Biochemist: How does an antibody grip a helical surface where acidic and basic side chains crowd around aromatic ones? Burying a charge is costly unless a partner replaces the water it loses. The target is a DUF3958 family protein from Enterococcus: MSNENKTINQWDELSLEERKIENAMDEATEMKRKIARIEDEYEELFAHTTHLAERLDKFSKNESDRYLFEDIQWQIRQKQKDVFHYLEDEKDTLQKELKELEDRDNEIFYEKKKMLVEEEYDGN

The starting Fv is: VH: QVQLQQWGAGLLKPSETLSLTCAVYGGSYSSSYWSWIRQPPGKGLEWIGEIITRRITIYNPSLKSRVTISVDTSKNQFSLKLSSVTAADTAVYYCARHFYDGGHDYIENWGQGTLVTVSS VL: DVVMTQSPLSLPVTPGEPASISCRSSQSYLFSSGKDRLDWYLQKPGQSPQLLIYLASNRFSGVPDRFSGSGSGTDFTLKISRVEAEDVGVYYCMQQTAFTSTFGQGTKVEIK

Computed backbone of the complex, before any changes:
């Protein structure tokens, strides 16, 4: 009775942790999808902004306007690097989190499987 | 320490597509972006283009219509394709890693170089 | 668009003597932060290029003190206070612009 109560409590604790892990994995996966959508939106924004800047440069009427547009284009190039560096860093963080959650989920799977085998032997 | 190893076919006929691959060892994607640079025999360095993430590319305007740079993050590799080659595309091609952390931006690591010869 | 012009293109030197390499940007519209992002690379014979100087004046890790960079705006200089035999090769400046990165033509440094 005492050993079966300890086993049941351990099983219930592992099952609760397993559900929490699955929820965390779902949330991380959804965040990765959100980041992918944000990447697509920024790629489109930067492509549009670059195209607009190129057209305005063609129609600039003096050196002062040209200098201003070329400075803006430079800033856009640096912002592209900043934005995608940040988003890639966030994806790497989420991927590490997913790997850790997957590893723990596997540990729980094998621990539960071991408990089932031990229960079968005790029944003999 | 980051190391770059590159490979691809070194002898091409005119109109073929140049295809090179660069594998990255020991690198961090969050502080890195990737480029290709070439050097015709006896001449200077020419920047071909760069790829900041999997999707954002910037190419040398003189090559833009023929160039594709891509990344395979599952293999830690990036590649160069240059279509419709001519003898003018004969060069040593280098892959390169840029270090970037918001305040620094420079080429820190270079591949060993691959000579690509386009027969006339 | 932007042209980076190095001078001289060939620089024969006597070991122990100083050397100086100039790099100029063709366009003055580059703002100071962009112009200060001028890098210097050395390509030794038979080797891939290697970084010497970044942000116009900062020596990269492991680069000897005899190398120094200076300049701002459109005019930049790399100096070698005393050339050694291992310093032979082609020196390139490089600057990022709005939509490209541009190398200078190179300066070949050789021992006389």
């Amino acid at each position: 009775m005492s050993n079966e109560n300890k086993t049941i409590n351990q099983w219930d604790e592992l099952s609760l942790e397993e559900r929490k892990i699955e929820n965390a994995m779902d949330e991380a996966t959804e965040m990765k999808r959100k980041i992918a959508r944000i990447e697509d939106e920024y790629e489109e924004l930067f492509a549009h902004t670059t195209h607009l800047a190129e057209r305005l440069d063609k129609f600039s009427k003096n050196e002062s306007d040209r200098y201003l547009f070329e400075d803006i284009q430079w800033q856009i190039r640096q912002k592209q690097k900043d934005v995608f560096h940040y988003l890639e860093d966030e994806k790497d963080t989420l991927q590490k989190e997913l790997k850790e959650l997957e590893d723990r989920d596997n540990e729980i799977f094998y621990e539960k499987k071991k408990m089932l085998v031990e229960e079968e032997y005790d029944g003999n | 320490q980051v190391q770059l190893q590159q490979w691809g076919a070194g002898l091409l006929k005119p109109s073929e597509t140049l295809s090179l691959t660069c594998a990255v060892y020991g690198g961090s994607y969050s502080s890195s972006y990737w480029s290709w640079i070439r050097q015709p025999p006896g001449k200077g360095l020419e920047w071909i283009g760069e790829i900041i993430t999997r999707r954002i590319t910037i190419y040398n305007p003189s090559l833009k219509s023929r160039v594709t740079i891509s990344v395979d993050t599952s293999k830690n590799q990036f590649s160069l394709k240059l279509s419709s080659v001519t003898a003018a595309d004969t060069a040593v091609y280098y892959c390169a890693r840029h270090f970037y952390d918001g305040g620094h931006d420079y080429i820190e690591n270079w591949g060993q170089g691959t000579l690509v010869t386009v027969s006339s | 668009d932007v042209v980076m012009t190095q001078s001289p293109l060939s620089l024969p030197v006597t070991p122990g003597e100083p050397a100086s390499i100039s790099c100029r940007s063709s366009q003055s519209y580059l703002f100071s932060s962009g112009k200060d992002r001028l890098d210097w690379y050395l390509q030794k014979p038979g080797q891939s290029p290697q970084l010497l100087i970044y942000l116009a004046s900062n020596r990269f890790s492991g680069v000897p003190d005899r190398f120094s960079g200076s300049g701002s705006g459109t005019d930049f200089t790399l100096k070698i206070s005393r050339v050694e035999a291992e310093d032979v090769g082609v020196y390139y400046c490089m600057q990022q612009t709005a939509f490209t990165s541009t190398f200078g033509q190179g300066t070949k440094v050789e021992i006389k």

Structural biologist: All structures and outcomes here are computed, not measured, and real binding may differ. Numbering runs sequentially along each chain. Antibody residues are marked heavy or light; the rest are the target's.

Biochemist: Are heavy I52Y, heavy T53S and light A98P together expected to enhance or reduce affinity?

Structural biologist: Expected to reduce it. Originally, heavy I52 rests against K81, heavy T53 against F84 and light A98 against Q73. The variant cannot be placed reliably, so contacts offer no explanation. The start remains the working design.

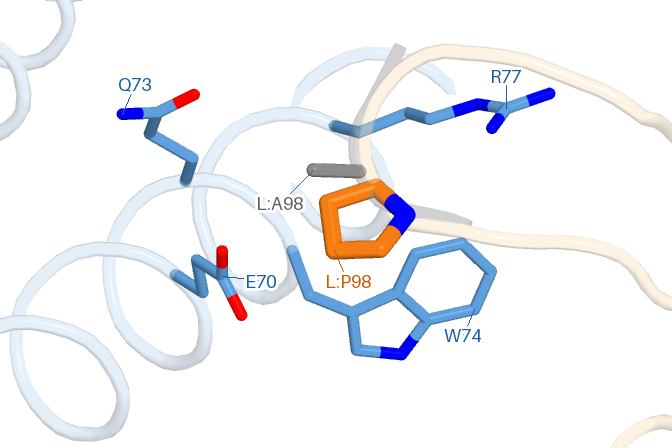
Light A98P near target E70, Q73, W74 and R77, with the old side chain gray, the new orange and target residues blue. Dashes in these pictures mark polar contacts in a single prediction; the text follows the consensus of the predictions, so the two can differ.

Biochemist: Do heavy T53S, heavy I56N and light T100N leave binding intact?

Structural biologist: Yes, and predicted binding improves. In CDR-H2, heavy S53 keeps the F84 contact and gains a hydrogen bond to E43, while heavy N56 trades packing on E43 and F84 for another. Satisfying that carboxylate may outweigh the losses, including light residue 100's backbone bond to R77. All three swaps enter the working design.

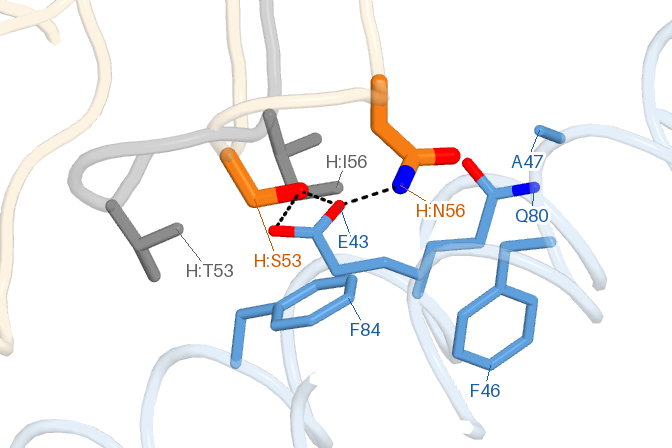
Heavy I56N and T53S near target E43 and F84.

Biochemist: Sort light F31R, T97S and A98P: stronger binder, weaker binder or no change?

Structural biologist: No predicted change. Light R31 keeps Y67 but loses the ring's packing on E70 and D71. A backbone bond to R77 passes from light residue 97 to 98, suggesting compensation. None is kept.

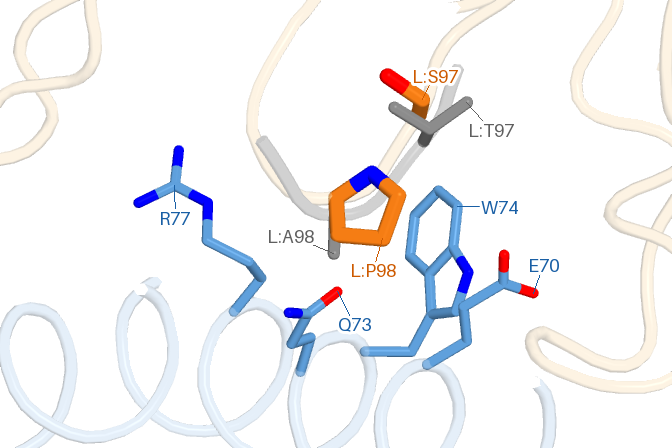
Light A98P and T97S near target Q73, W74 and R77.

Biochemist: How does heavy N56Y with light F31R and A98P compare with the working design?

Structural biologist: It is predicted to bind far more weakly. Heavy Y56 reaches T50 and Q80, but the asparagine's bond to E43 disappears, as do backbone bonds from heavy R54 and R55 to E43. That loosening may matter, though no single swap can be blamed.

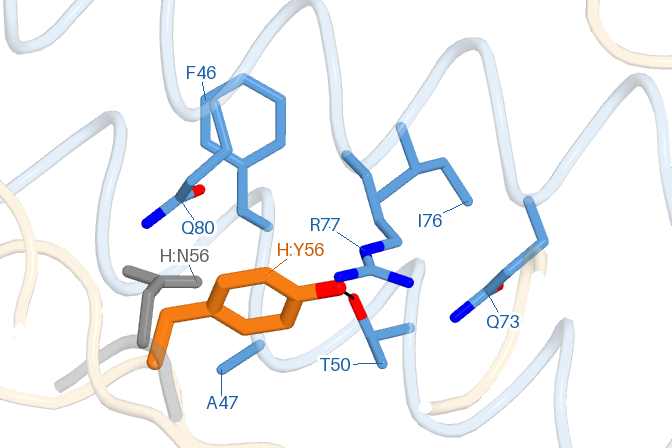
Heavy N56Y near target T50 and Q80.

Biochemist: Should heavy N56A with light L30M and R37I enhance or reduce affinity?

Structural biologist: Neither is expected. Alanine gives up the E43 hydrogen bond, perhaps offset by new light-chain bonds to R77 and K81. Light residue 30 has no lasting contact either way, and light I37 meets W74 as arginine does. The working design stands.

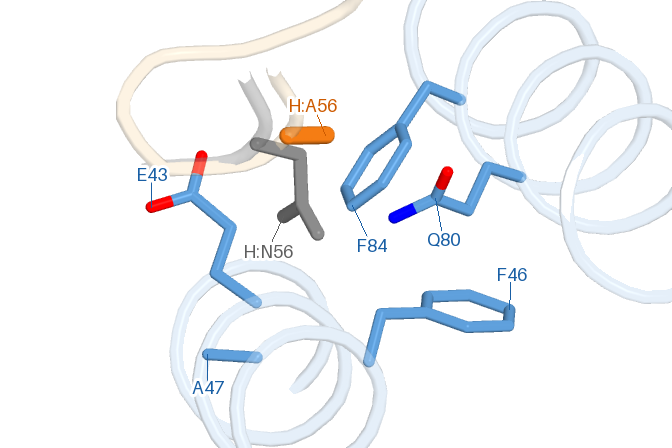
Heavy N56A near target E43, Q80 and F84.

Biochemist: Do heavy D101L and light F31Y leave binding intact?

Structural biologist: Yes, essentially untouched in the prediction. Heavy D101 only grazes H85, so leucine has little to lose. Light Y31 preserves aromatic packing against Y67, E70 and D71, without the backbone bond to Y67. Neither is kept.

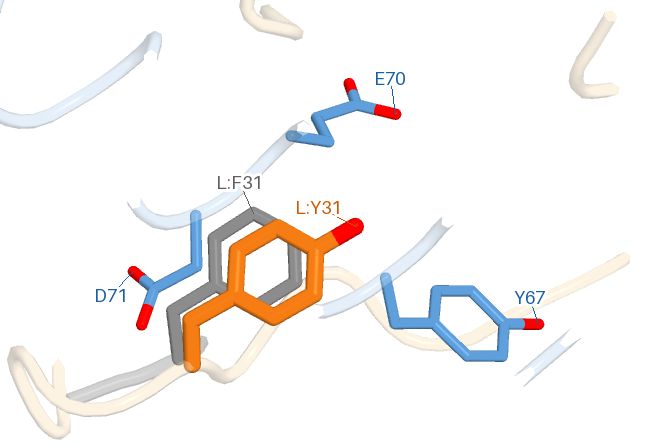
Light F31Y near target Y67, E70 and D71.

Biochemist: Heavy Y29R with light F31Y and Q96M: stronger, weaker or unchanged?

Structural biologist: Unchanged, as modelled. Heavy R29 turns a glancing contact with E88 into a salt bridge, but nearby K91 may repel it. Light M96 retains packing on W74, and light Y31 shifts from Y67 to W74. These swaps are left behind.

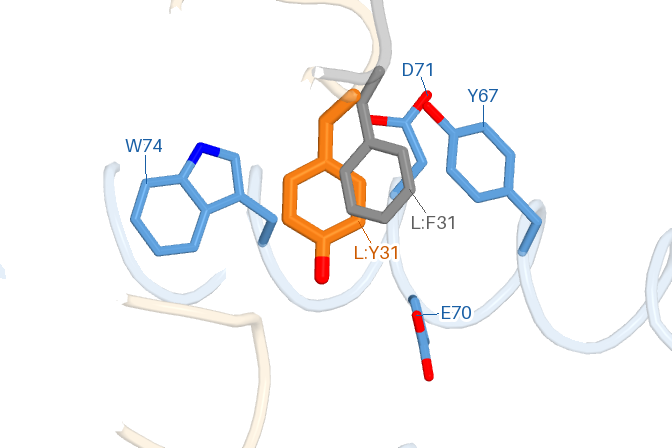
Light F31Y near target Y67, E70, D71 and W74.

Biochemist: How does heavy I52L with heavy N56Y bind relative to the working design?

Structural biologist: More tightly, by prediction. Heavy L52 still lies against K81 and F84. Heavy Y56 exchanges asparagine's E43 bond for packing against E43, F46, A47, Q80 and F84, plus hydrogen bonds to T50 and Q80. A ring with a polar tip plausibly suits this mixed pocket. The same tyrosine appears in an earlier, much poorer trial, so its companions seem to matter. Both swaps are carried forward.

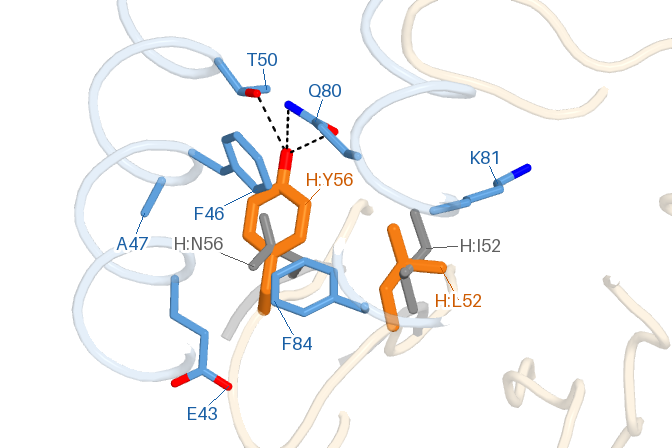
Heavy N56Y and I52L near target F46, T50, Q80, K81 and F84.

Biochemist: Are heavy Y56S and light R37P expected to raise or lower affinity?

Structural biologist: Expected to lower it. Heavy S56 bonds to E43 and Q80 but loses the ring's packing and the T50 bond. Light P37 still touches W74, so the emptied pocket is the likelier cause.

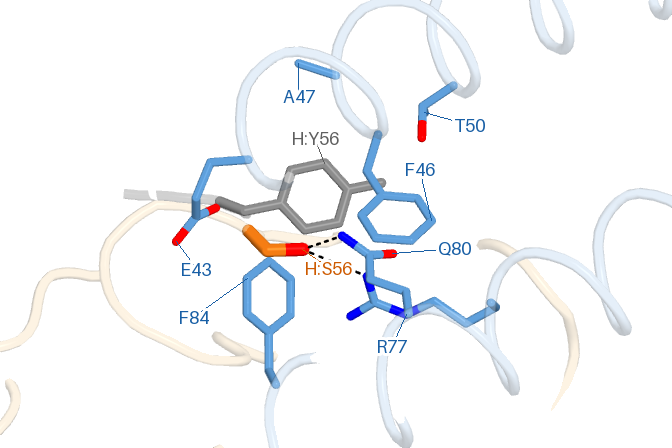
Heavy Y56S near target E43, F46, T50 and Q80.

Biochemist: Does binding survive heavy R55P, heavy G102R and light G34R intact?

Structural biologist: No, predicted binding is severely impaired, with no dependable pose. Proline cannot reproduce heavy R55's salt bridges to D40 and E43. The glycines, which skim D82 and W74 respectively, may also leave no room for arginine.

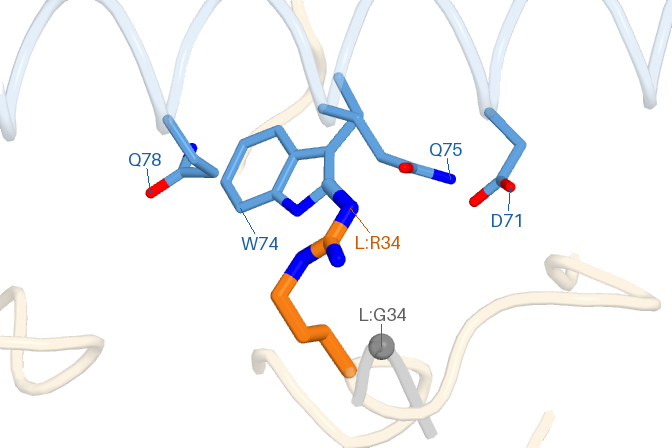
Light G34R near target D71, W74, Q75 and Q78.

Biochemist: Where do light S28F and A98N fall: stronger, weaker or no change?

Structural biologist: A much weaker predicted binder. In the working design, light S28 touches Y67, and light A98 fits against E70 and Q73. Larger side chains might crowd these spots, but the variant's placement is too uncertain to tell.

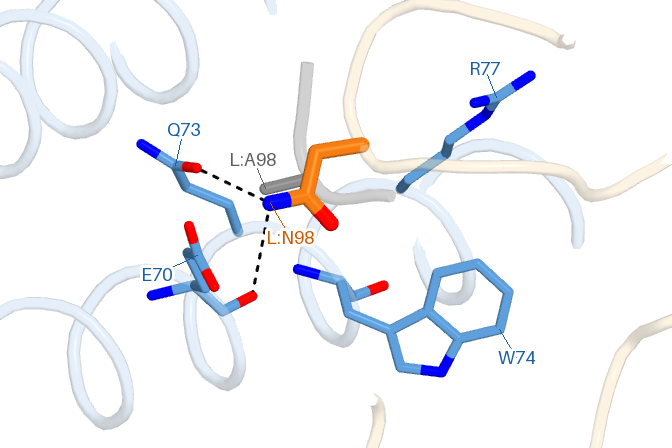
Light A98N near target E70 and Q73.

Biochemist: How does the trial with heavy L52F, heavy R55T and light S28N compare?

Structural biologist: Its computed binding is far weaker than the working design's. Heavy F52 keeps K81 but loses F84, heavy T55 forfeits the salt bridges to D40 and E43, and light N28 lets go of Y67. Removing positive charge beside that acidic patch probably contributes.

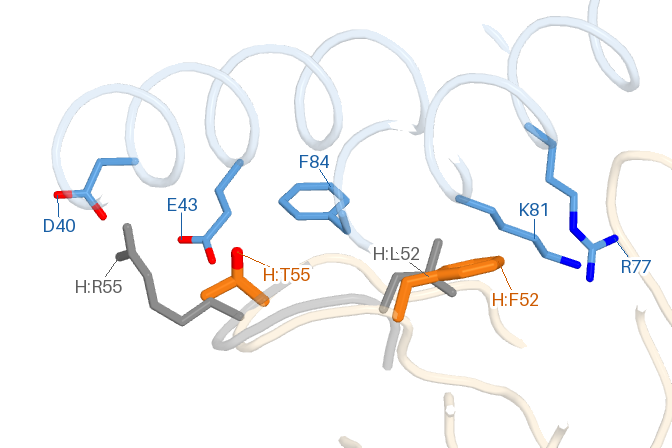
Heavy L52F and R55T near target D40, E43, K81 and F84.

Biochemist: Would light Y29N and T97R enhance or reduce affinity?

Structural biologist: They are expected to reduce it sharply. Light Y29 only brushes D71, while light T97 has a backbone bond to R77. Another arginine there could bring repulsion and crowding, although no trustworthy pose supports that inference.

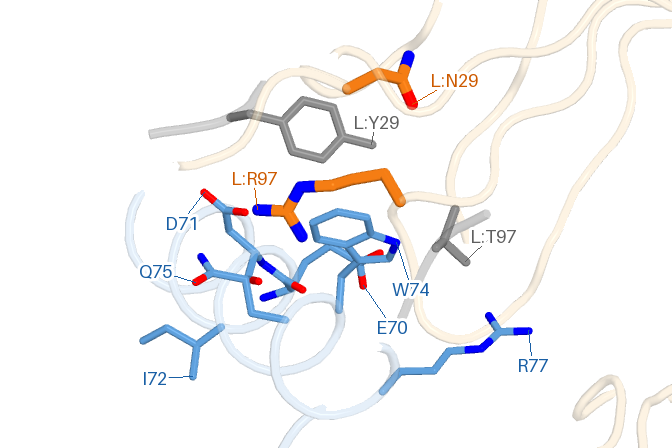
Light T97R and Y29N, laid onto the earlier design's pose, near target D71 and R77.

Biochemist: Do light F31Y and R37L leave binding intact?

Structural biologist: Yes, predicted binding is about the same. Light residue 31 moves from D71 to W74 and Q78. Light L37 keeps arginine's contact with W74, suggesting that packing there needs no charge. Neither swap is adopted.

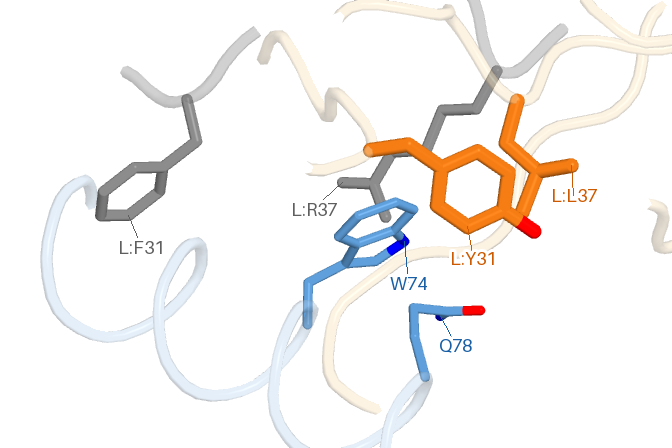
Light F31Y and R37L near target W74 and Q78, with the old binder laid onto the new pose.

Biochemist: Which design is best overall?

Structural biologist: The one carrying heavy I52L, T53S and I56Y with light T100N, predicted to bind far better than the start: VH: QVQLQQWGAGLLKPSETLSLTCAVYGGSYSSSYWSWIRQPPGKGLEWIGEILSRRYTIYNPSLKSRVTISVDTSKNQFSLKLSSVTAADTAVYYCARHFYDGGHDYIENWGQGTLVTVSS VL: DVVMTQSPLSLPVTPGEPASISCRSSQSYLFSSGKDRLDWYLQKPGQSPQLLIYLASNRFSGVPDRFSGSGSGTDFTLKISRVEAEDVGVYYCMQQTAFNSTFGQGTKVEIK

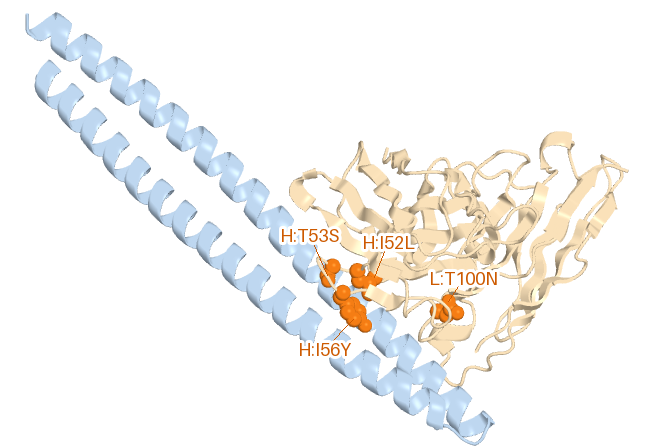
The final complex, with the target pale blue, the binder pale orange and changed side chains as orange spheres.

Biochemist: So what does this target want from a binder?

Structural biologist: The predictions favor a CDR-H2 that combines packing with polar partners: aliphatic heavy 52 against K81 and F84, a small hydrogen-bond donor at heavy 53 for E43, arginines at heavy 54 and 55 facing E39, D40 and E43, and tyrosine at heavy 56 among F46, T50 and Q80. The swaps come in groups, so individual credit remains an inference.

Other contacts are never varied: heavy E50 pairs with R77, heavy Y33, Y100 and D105 surround K81, and light F99 packs near F69. Light 31 and 37 tolerate several side chains without predicted gain. The predictions favor keeping light 28, 97 and 98 small, and disfavor combinations that put an aromatic at heavy 52, remove heavy R55, or replace the glycines at heavy 102 and light 34 with arginine.